Designing an antibody Fv against an AlpA family phage regulatory protein

How can antibody loops grip a surface that mixes exposed hydrophobic side chains, bare backbone groups and charges of both signs? That is the problem posed by this site on an AlpA family phage regulatory protein from Gammaproteobacteria. Every structure and effect described here is a prediction, with no binding measurements behind it.

Target: MSDTAKRAIPETGFLRLTDVLQFIPISRSTWWLWVANGKAPAPIKLGPKTTAWKAEEISAFIEELSNRGKL

Starting design: VH: EVQLVQSGAEVKKPGESLKISCKGSGYTDDDNPIGWVRQMPGKGLEWMGVISFYRGSARYSPSFQGQVTISADKSISTAYLQWSSLKASDTAMYYCARQDVIKGPDLPIIMLDVWGKGTTVTVSS VL: QSVLTQPPSASGTPGQRVTISCSGSSSNIEESYIYWYQQLPGTAPKLFIYRNDERPSGVPDRFSGSKSGTSASLAISGLRSEDEADYYCAAGDPGFNPTVFGTGTKVTVL

Predicted complex (target, then binder):
């Protein structure tokens, strides 16, 4: 609630990897491991060298992660 | 020991539907993705797509997007490859393979380390 | 999109060294890990090289991989009749196409 309240995920639009990792605090290599295993959302290319994620897919994924840890 | 057991050979006519299967046994409960590979007669290997049991989501090669459906049933460790309307050009060998993914320094190391024996699909008039 | 291009065939006599090239681009060779698969006639492919030059357990050390620039190579030293097979390089992008196969090379032992 505290740190994430300062920068909320937009409802729509795109997040670069550095933005994703602000909300999901894991290493870049762990994130790519999750993507390759199909355990995290797949990216899209906005251009030849521009990889991004849909903000709504990242928000849904955060909810999925929260529910795994819910007691 | 991990094994991938594929369904038997299929002989079909154009326009018919088909669903072939790939069942994992042994060591598949860690949710390794399953990839599908086509090999047309006398041709090379073509990656078609992959599915994760974990999220049930599939990813497709651009060449196969909209051409096939990849699905899974986690409860029986089985992945599926499905056509709604077969074409003669779908005649090929279809392999499934386990995608073993390990952490690398930057990029993950992605290996197709366990393969099924393949399912021959023949589509002819 | 760039294709991983291999020579269609290569040949040698027993004991010789055979080298198979895999040509591509900066994005699919230089900036990617390269893999090699062997496919014996009538069988499924088997992983022979991963991460450019690593061998899985059980693959003979006479098989070696290398990568330089936009090209990768598989070398078979001490060629044996059982090495007669098709060989495919592969690369991929973990977020998009995690495995893209090369065009394949048929190795014949004379």
């Amino acid at each position: 609630m505290s740190d994430t309240a300062k920068r909320a995920i937009p409802e729509t639009g795109f997040l670069r990897l550095t933005d994703v990792l602000q909300f999901i605090p894991i290493s870049r290599s762990t994130w790519w491991l999750w993507v390759a295993n199909g355990k995290a959302p797949a990216p899209i290319k906005l251009g030849p060298k521009t990889t991004a994620w849909k903000a709504e897919e990242i928000s849904a994924f955060i909810e999925e992660l929260s529910n795994r840890g819910k007691l | 020991e991990v094994q991938l057991v594929q369904s038997g050979a299929e002989v079909k006519k154009p326009g018919e539907s088909l669903k072939i299967s790939c069942k994992g046994s042994g060591y598949t409960d860690d949710d390794n993705p399953i990839g599908w590979v086509r090999q047309m007669p006398g041709k090379g290997l073509e990656w078609m797509g992959v599915i994760s049991f974990y999220r049930g989501s599939a990813r497709y090669s651009p060449s196969f997007q909209g051409q096939v459906t990849i699905s899974a049933d986690k409860s029986i460790s089985t992945a599926y490859l499905q056509w709604s309307s077969l074409k003669a050009s779908d005649t090929a060998m279809y392999y499934c393979a386990r995608q073993d993914v390990i952490k690398g320094p930057d990029l993950p190391i992605i290996m197709l380390d366990v393969w099924g024996k393949g399912t021959t699909v023949t589509v002819s008039s | 999109q760039s294709v991983l291009t291999q020579p269609p065939s290569a040949s040698g006599t027993p004991g010789q060294r055979v080298t198979i090239s895999c040509s591509g681009s900066s994005s699919n060779i230089e900036e990617s890990y390269i893999y090699w698969y062997q496919q014996l006639p009538g069988t499924a492919p088997k992983l022979f090289i991963y991460r450019n030059d690593e061998r899985p357990s059980g693959v003979p050390d006479r098989f070696s991989g290398s990568k330089s620039g936009t090209s990768a190579s598989l070398a078979i030293s001490g060629l044996r009749s059982e090495d007669e097979a098709d060989y495919y390089c592969a690369a991929g992008d973990p977020g998009f196409n995690p495995t893209v196969f090369g065009t394949g090379t048929k190795v014949t032992v004379l």

H: and L: mark the antibody's heavy and light chains, and unprefixed residues belong to the target. Numbering is sequential along each chain. Each round mutates the running best, initially the starting design, and is compared with it.

Round 1. What follows from H:V101Y in CDR-H3 with L:F96D in CDR-L3? Result: Predicted binding is weaker. The tyrosine keeps valine's contacts with Leu33, Ala36 and Asn37 and adds a hydrogen bond to the Ala36 backbone. However, L:Phe96 lay against Pro43, Ile44, Lys45 and Thr51, whereas aspartate only grazes Lys45. Losing that aromatic cover is a plausible cost, though neither mutation is isolated.

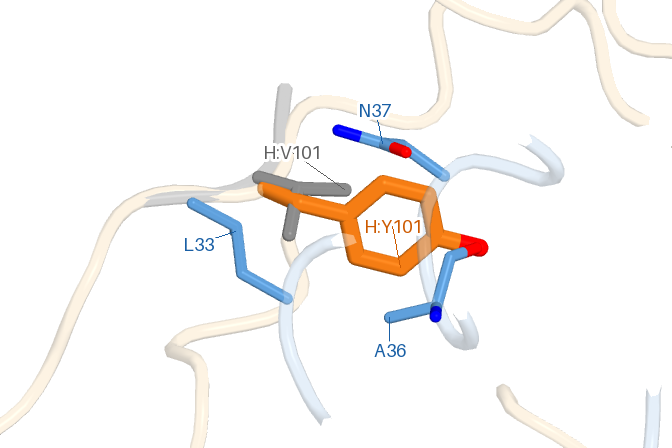
H:V101Y beside Leu33, Ala36 and Asn37, with the old side chain gray, the new one orange and target residues blue. Here and below, any dashes link polar atoms that lie close in one sampled model; the text goes by what most predictions agree on, which may be fewer bonds.

Round 2. How does H:Y54P in CDR-H2 fare with H:P105A in CDR-H3? Result: Predicted binding is greatly reduced, and no reliable pose emerges. H:Tyr54 rested on Lys39 and Arg68 and hydrogen-bonded to the latter, while H:Pro105 merely brushed Ser29. Removing the aromatic ring may matter, but both mutations could also reshape their loops.

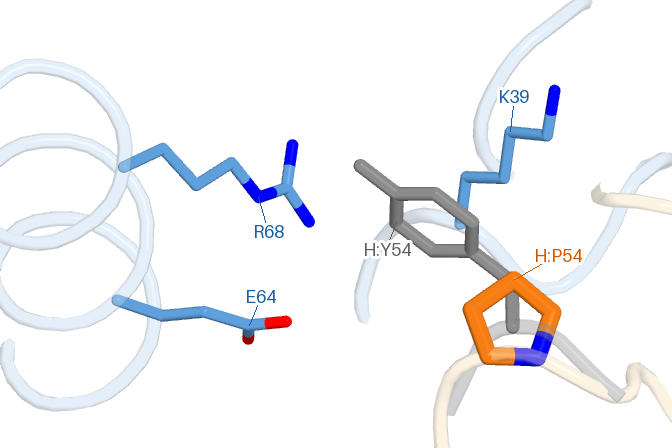
H:Y54P, laid onto the earlier design's pose, near Lys39, Glu64 and Arg68.

Round 3. What about H:Y54S with H:K103D in CDR-H3? Result: The pair is predicted to be very harmful, again leaving the pose uncertain. Serine lacks the ring that covered Lys39 and Arg68. Aspartate shortens and reverses the charge of a side chain that touched Ser29 and hydrogen-bonded to Thr30. Either could be responsible.

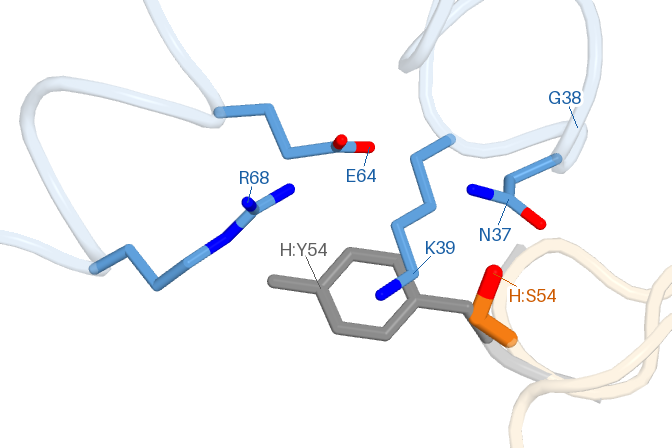
H:Y54S near Lys39, Glu64 and Arg68.

Round 4. What do H:D30T in CDR-H1 and H:R55V in CDR-H2 do? Result: Predicted binding is reduced. H:Arg55 stretched along the loop from Gly38 to Pro41 and formed a salt bridge with Glu64, but valine reaches only Lys39. Threonine gives up just a faint Lys39 contact, so the arginine seems the likelier loss.

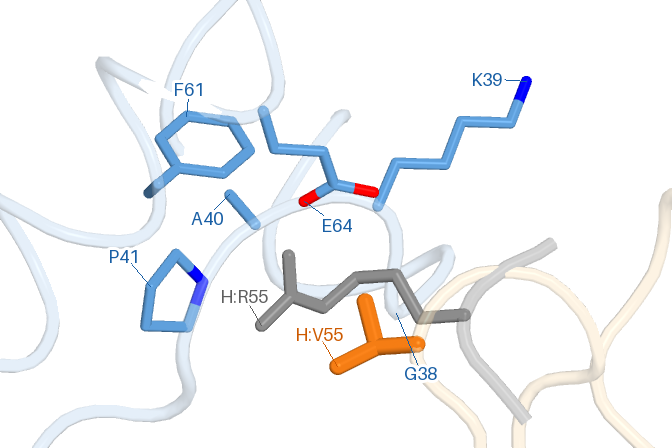
H:R55V beside the Gly38 to Pro41 loop, Phe61 and Glu64.

Round 5. How does the design respond to H:R59A in CDR-H2 and L:D93S in CDR-L3? Result: Together they are predicted to be harmful. The arginine's hydrogen bond to the Ala36 backbone and the aspartate's salt bridge with Lys45 both disappear, and L:Phe96 leaves Ile44. The shorter, neutral replacements make no lasting contact, and their costs cannot be separated.

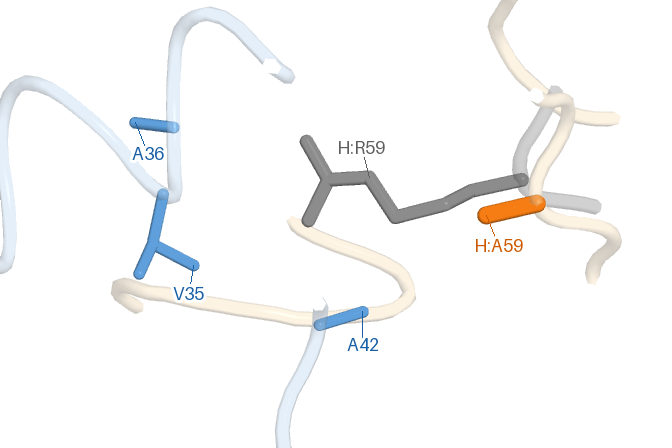
H:R59A near Val35, Ala36 and Ala42.

Round 6. What happens when H:P33V in CDR-H1 accompanies H:V101Y? Result: Predicted binding is weaker. H:Val33 meets Asn37 as proline did, but H:Tyr101 retains only Leu33. H:Pro108 and H:Ile110 also lose Ala36, despite new polar contacts elsewhere. Both designs with this tyrosine lose the H:Ile110 contact, hinting at crowding, although each carries another mutation.

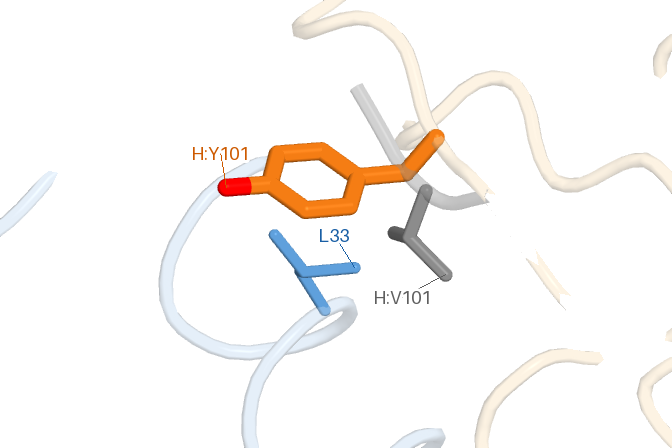
H:V101Y near Leu33, with the old binder laid onto the new pose.

Round 7. What does H:K103R do alone? Result: Predicted binding is stronger, and this becomes the running best. Lysine hydrogen-bonded to Thr30 and simply touched Ser29, whereas arginine hydrogen-bonds to both. Its broad guanidinium group probably suits these neighbouring polar residues. Elsewhere, H:Asp31 gains a salt bridge with Lys39, while H:Val101 loses Leu33.

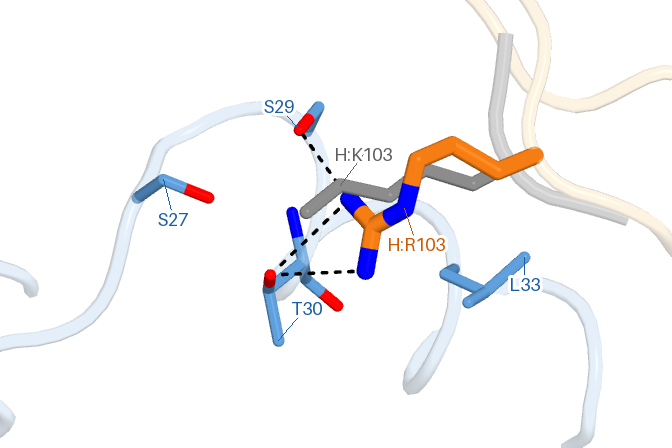
H:K103R beside Ser27, Ser29, Thr30 and Leu33.

Round 8. How do H:P33Q and the CDR-L3 mutation L:G95P fare? Result: Predicted binding is reduced. Glutamine keeps the Asn37 contact and hydrogen-bonds to the backbone of Ala36 and Asn37, but H:Gln99 and H:Ser52 lose their bonds to those same residues. L:Pro95 settles on Trp32, which glycine only skimmed. The new hydrogen bonds may merely replace old ones, and proline may strain the loop.

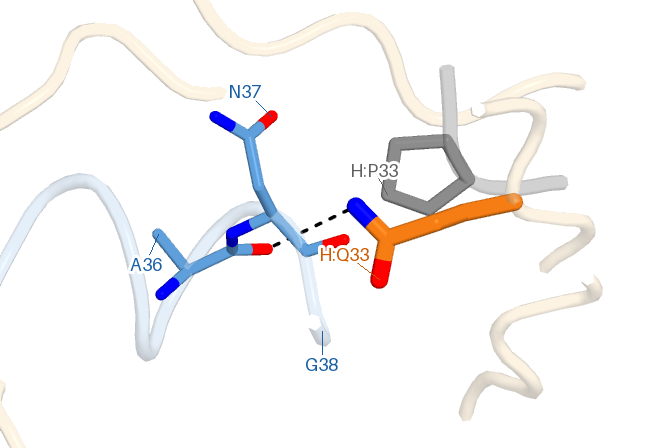
H:P33Q beside Ala36, Asn37 and Gly38.

Round 9. What is the effect of H:I110V in CDR-H3? Result: It is predicted to be harmless but no real help, so it is not kept. Isoleucine sat against Ala36, which the shorter valine scarcely reaches. L:Asp93 regains a salt bridge with Lys45, possibly offsetting that loss.

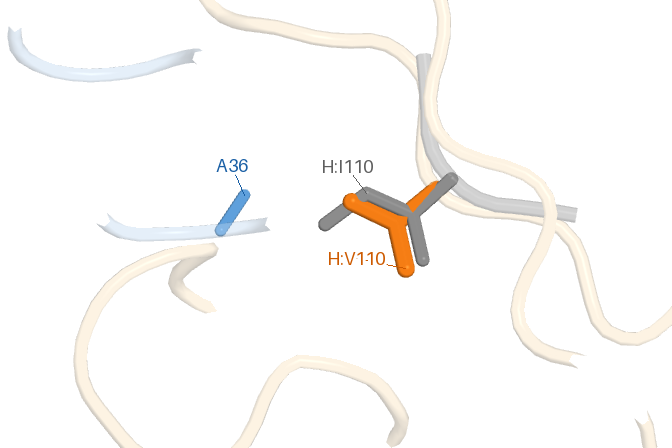
H:I110V beside Ala36.

Round 10. What comes of L:E31D in CDR-L1? Result: Predicted binding is essentially unchanged, and the running best stands. Glutamate formed a salt bridge with Lys49 that the shorter aspartate does not maintain. That pairing apparently contributes little.

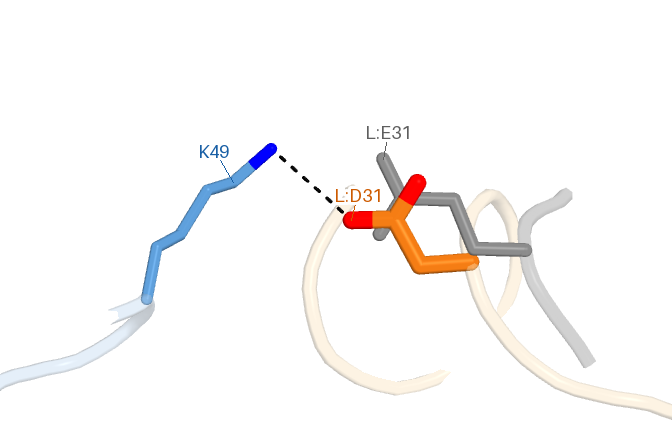
L:E31D near Lys49.

Round 11. What follows from H:R103P with L:G95P? Result: Predicted binding is much weaker. H:Pro103 touches Leu33 but cannot supply arginine's hydrogen bonds to Ser29 and Thr30. L:Pro95 firms up glycine's faint contacts with Trp32 and Pro43, while H:Pro108 loses Leu33. The missing hydrogen bonds are a likely cost, though either proline could also distort its loop.

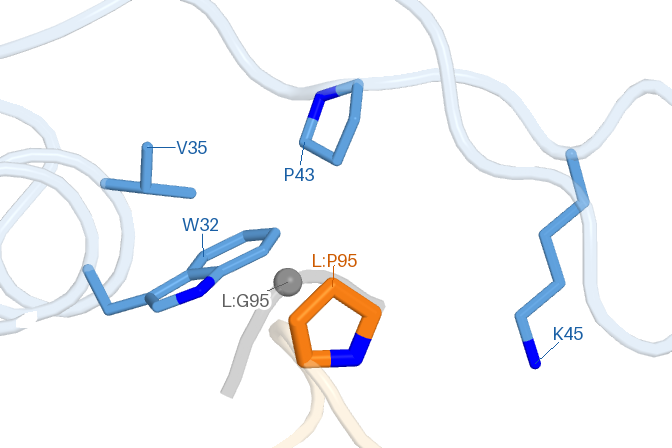
L:G95P beside Trp32, Val35, Pro43 and Lys45.

Round 12. How does H:S52L in CDR-H2 combine with L:P94V in CDR-L3? Result: Predicted binding is about the same, and neither mutation is kept. Leucine still touches Gly38 but forfeits serine's backbone hydrogen bonds to Asn37 and Gly38. Valine lies against Trp32 and Ala36, where proline only brushed Val35 and Ala36. The H:Asp31 salt bridge goes and the L:Asp93 one returns, so gains and losses may cancel.

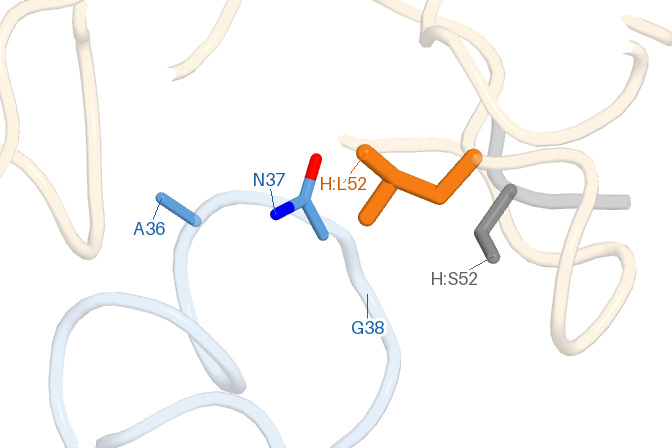
H:S52L beside Ala36, Asn37 and Gly38.

Round 13. What does H:P108V in CDR-H3 do? Result: The mutation is predicted to be harmful. Proline nestled against Trp32, Leu33 and Ala36, and valine loses Ala36. Other binder residues gain contacts, yet these do not compensate. Proline's ring probably both fits this helical face and steadies the loop.

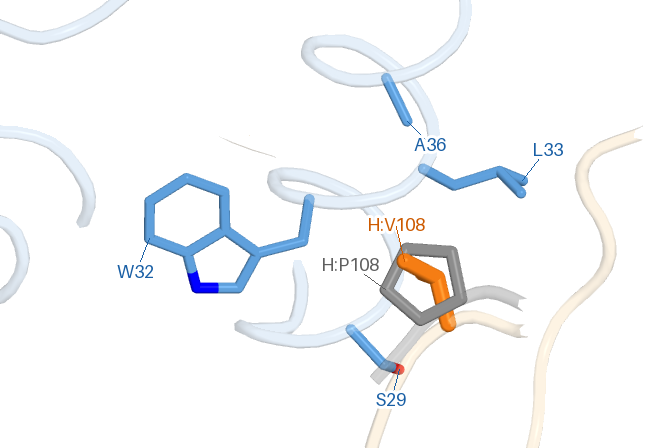
H:P108V beside Ser29, Trp32, Leu33 and Ala36.

Round 14. What about H:Y54F with H:I110M? Result: Predicted binding is improved, and both mutations join H:K103R in the running best. Phenylalanine still covers Lys39 and Arg68 without tyrosine's hydrogen bond, suggesting that the hydroxyl is dispensable. Methionine takes over the Ala36 contact, and H:Arg103 now also touches Leu33. These modest shifts do not clearly explain the gain, and neither mutation can be credited alone.

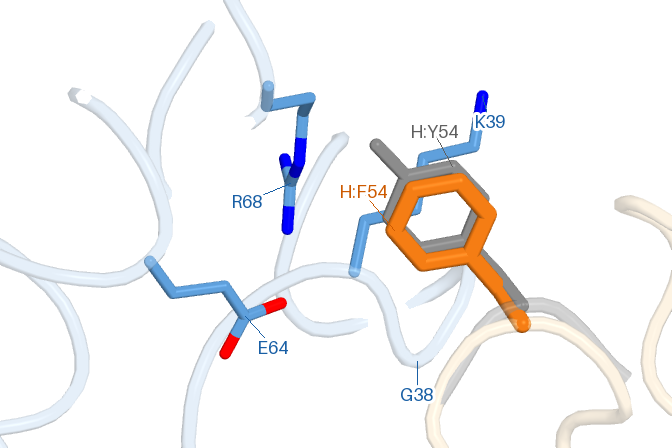
H:Y54F beside Gly38, Lys39, Glu64 and Arg68.

Round 15. How does H:R103S fare? Result: Predicted binding is weaker. Serine loses the hydrogen bonds to Ser29 and Thr30 and hardly reaches Leu33. Polarity alone seems insufficient here without arginine's length or charge.

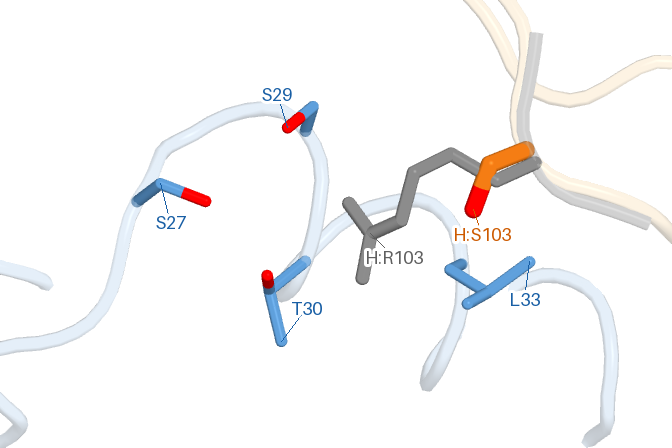
H:R103S near Ser27, Ser29, Thr30 and Leu33.

Round 16. What happens with H:V101K and H:R103L? Result: Predicted binding is sharply reduced, with no dependable pose. Lysine brings a charge where valine fitted against Ala36 and Asn37, and leucine's side chain cannot hydrogen-bond to Ser29 or Thr30. Both are plausible costs, but their shares are unknown.

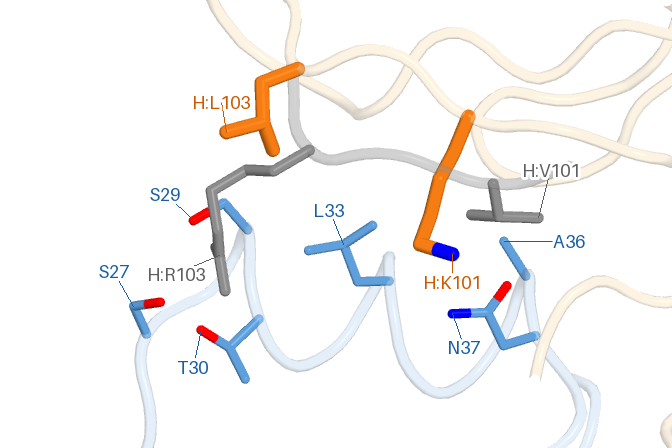
H:V101K and H:R103L near Ser29, Thr30, Leu33, Ala36 and Asn37.

Round 17. What is the effect of H:R59L? Result: It is predicted to be very harmful. In the running best, this arginine leans on Ala42, whereas leucine makes no stable target contact. H:Ser52 also loses its hydrogen bond to the Gly38 backbone, and H:Arg55 loses Pro41. The arginine may help seat CDR-H2, since its own contact hardly explains so large a drop.

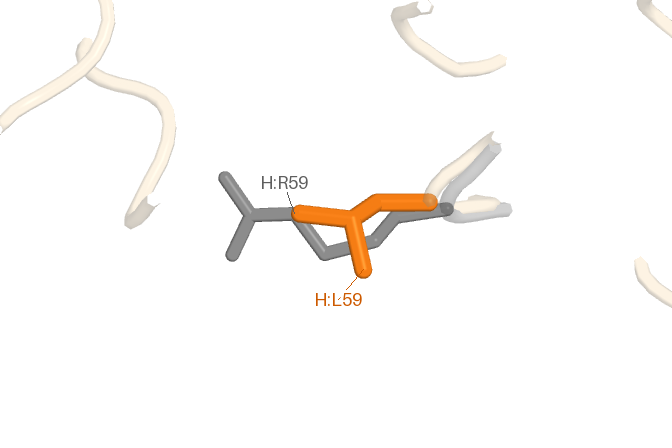
H:R59L, with the old binder laid onto the new pose and no target residue close enough to be drawn.

The overall best is the round 14 design, carrying H:Y54F, H:K103R and H:I110M. Its predicted binding is much stronger than the starting design's, and its interface is modelled with moderate confidence.

Final design: VH: EVQLVQSGAEVKKPGESLKISCKGSGYTDDDNPIGWVRQMPGKGLEWMGVISFFRGSARYSPSFQGQVTISADKSISTAYLQWSSLKASDTAMYYCARQDVIRGPDLPIMMLDVWGKGTTVTVSS VL: QSVLTQPPSASGTPGQRVTISCSGSSSNIEESYIYWYQQLPGTAPKLFIYRNDERPSGVPDRFSGSKSGTSASLAISGLRSEDEADYYCAAGDPGFNPTVFGTGTKVTVL

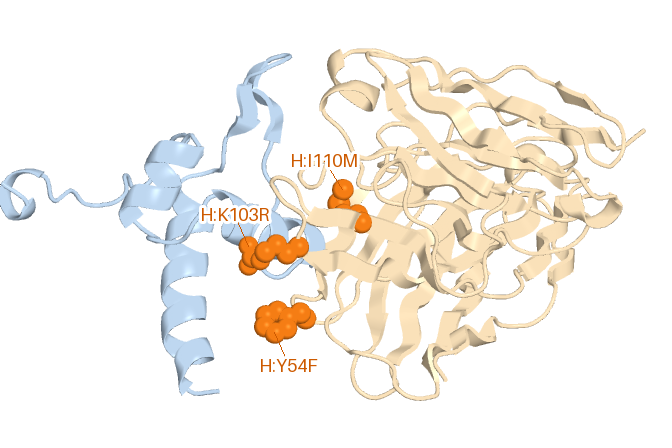
The whole final complex, with the target pale blue, the binder pale orange and side chains that differ from the start as orange spheres.

What does this target want from a binder? Single mutations give the clearest guidance: the predictions favor a long hydrogen-bond donor, H:Arg103, at Ser29 and Thr30, a rigid H:Pro108 against Trp32, Leu33 and Ala36, and H:Arg59 beside Ala42.

With less certainty, paired mutations favor aromatic rings at H:54, over Lys39 and Arg68, and at L:96, over Pro43 to Lys45 and Thr51. They also favor H:Arg55 reaching Glu64, a compact nonpolar residue at H:101, and phenylalanine at H:54 together with methionine at H:110. The Lys49 salt bridge appears optional.

The predictions argue against shortening the interface arginines or removing those rings and, more tentatively, against bulk or charge at H:101, proline at L:95 and replacing H:Pro33. New contacts should be weighed against the ones they displace.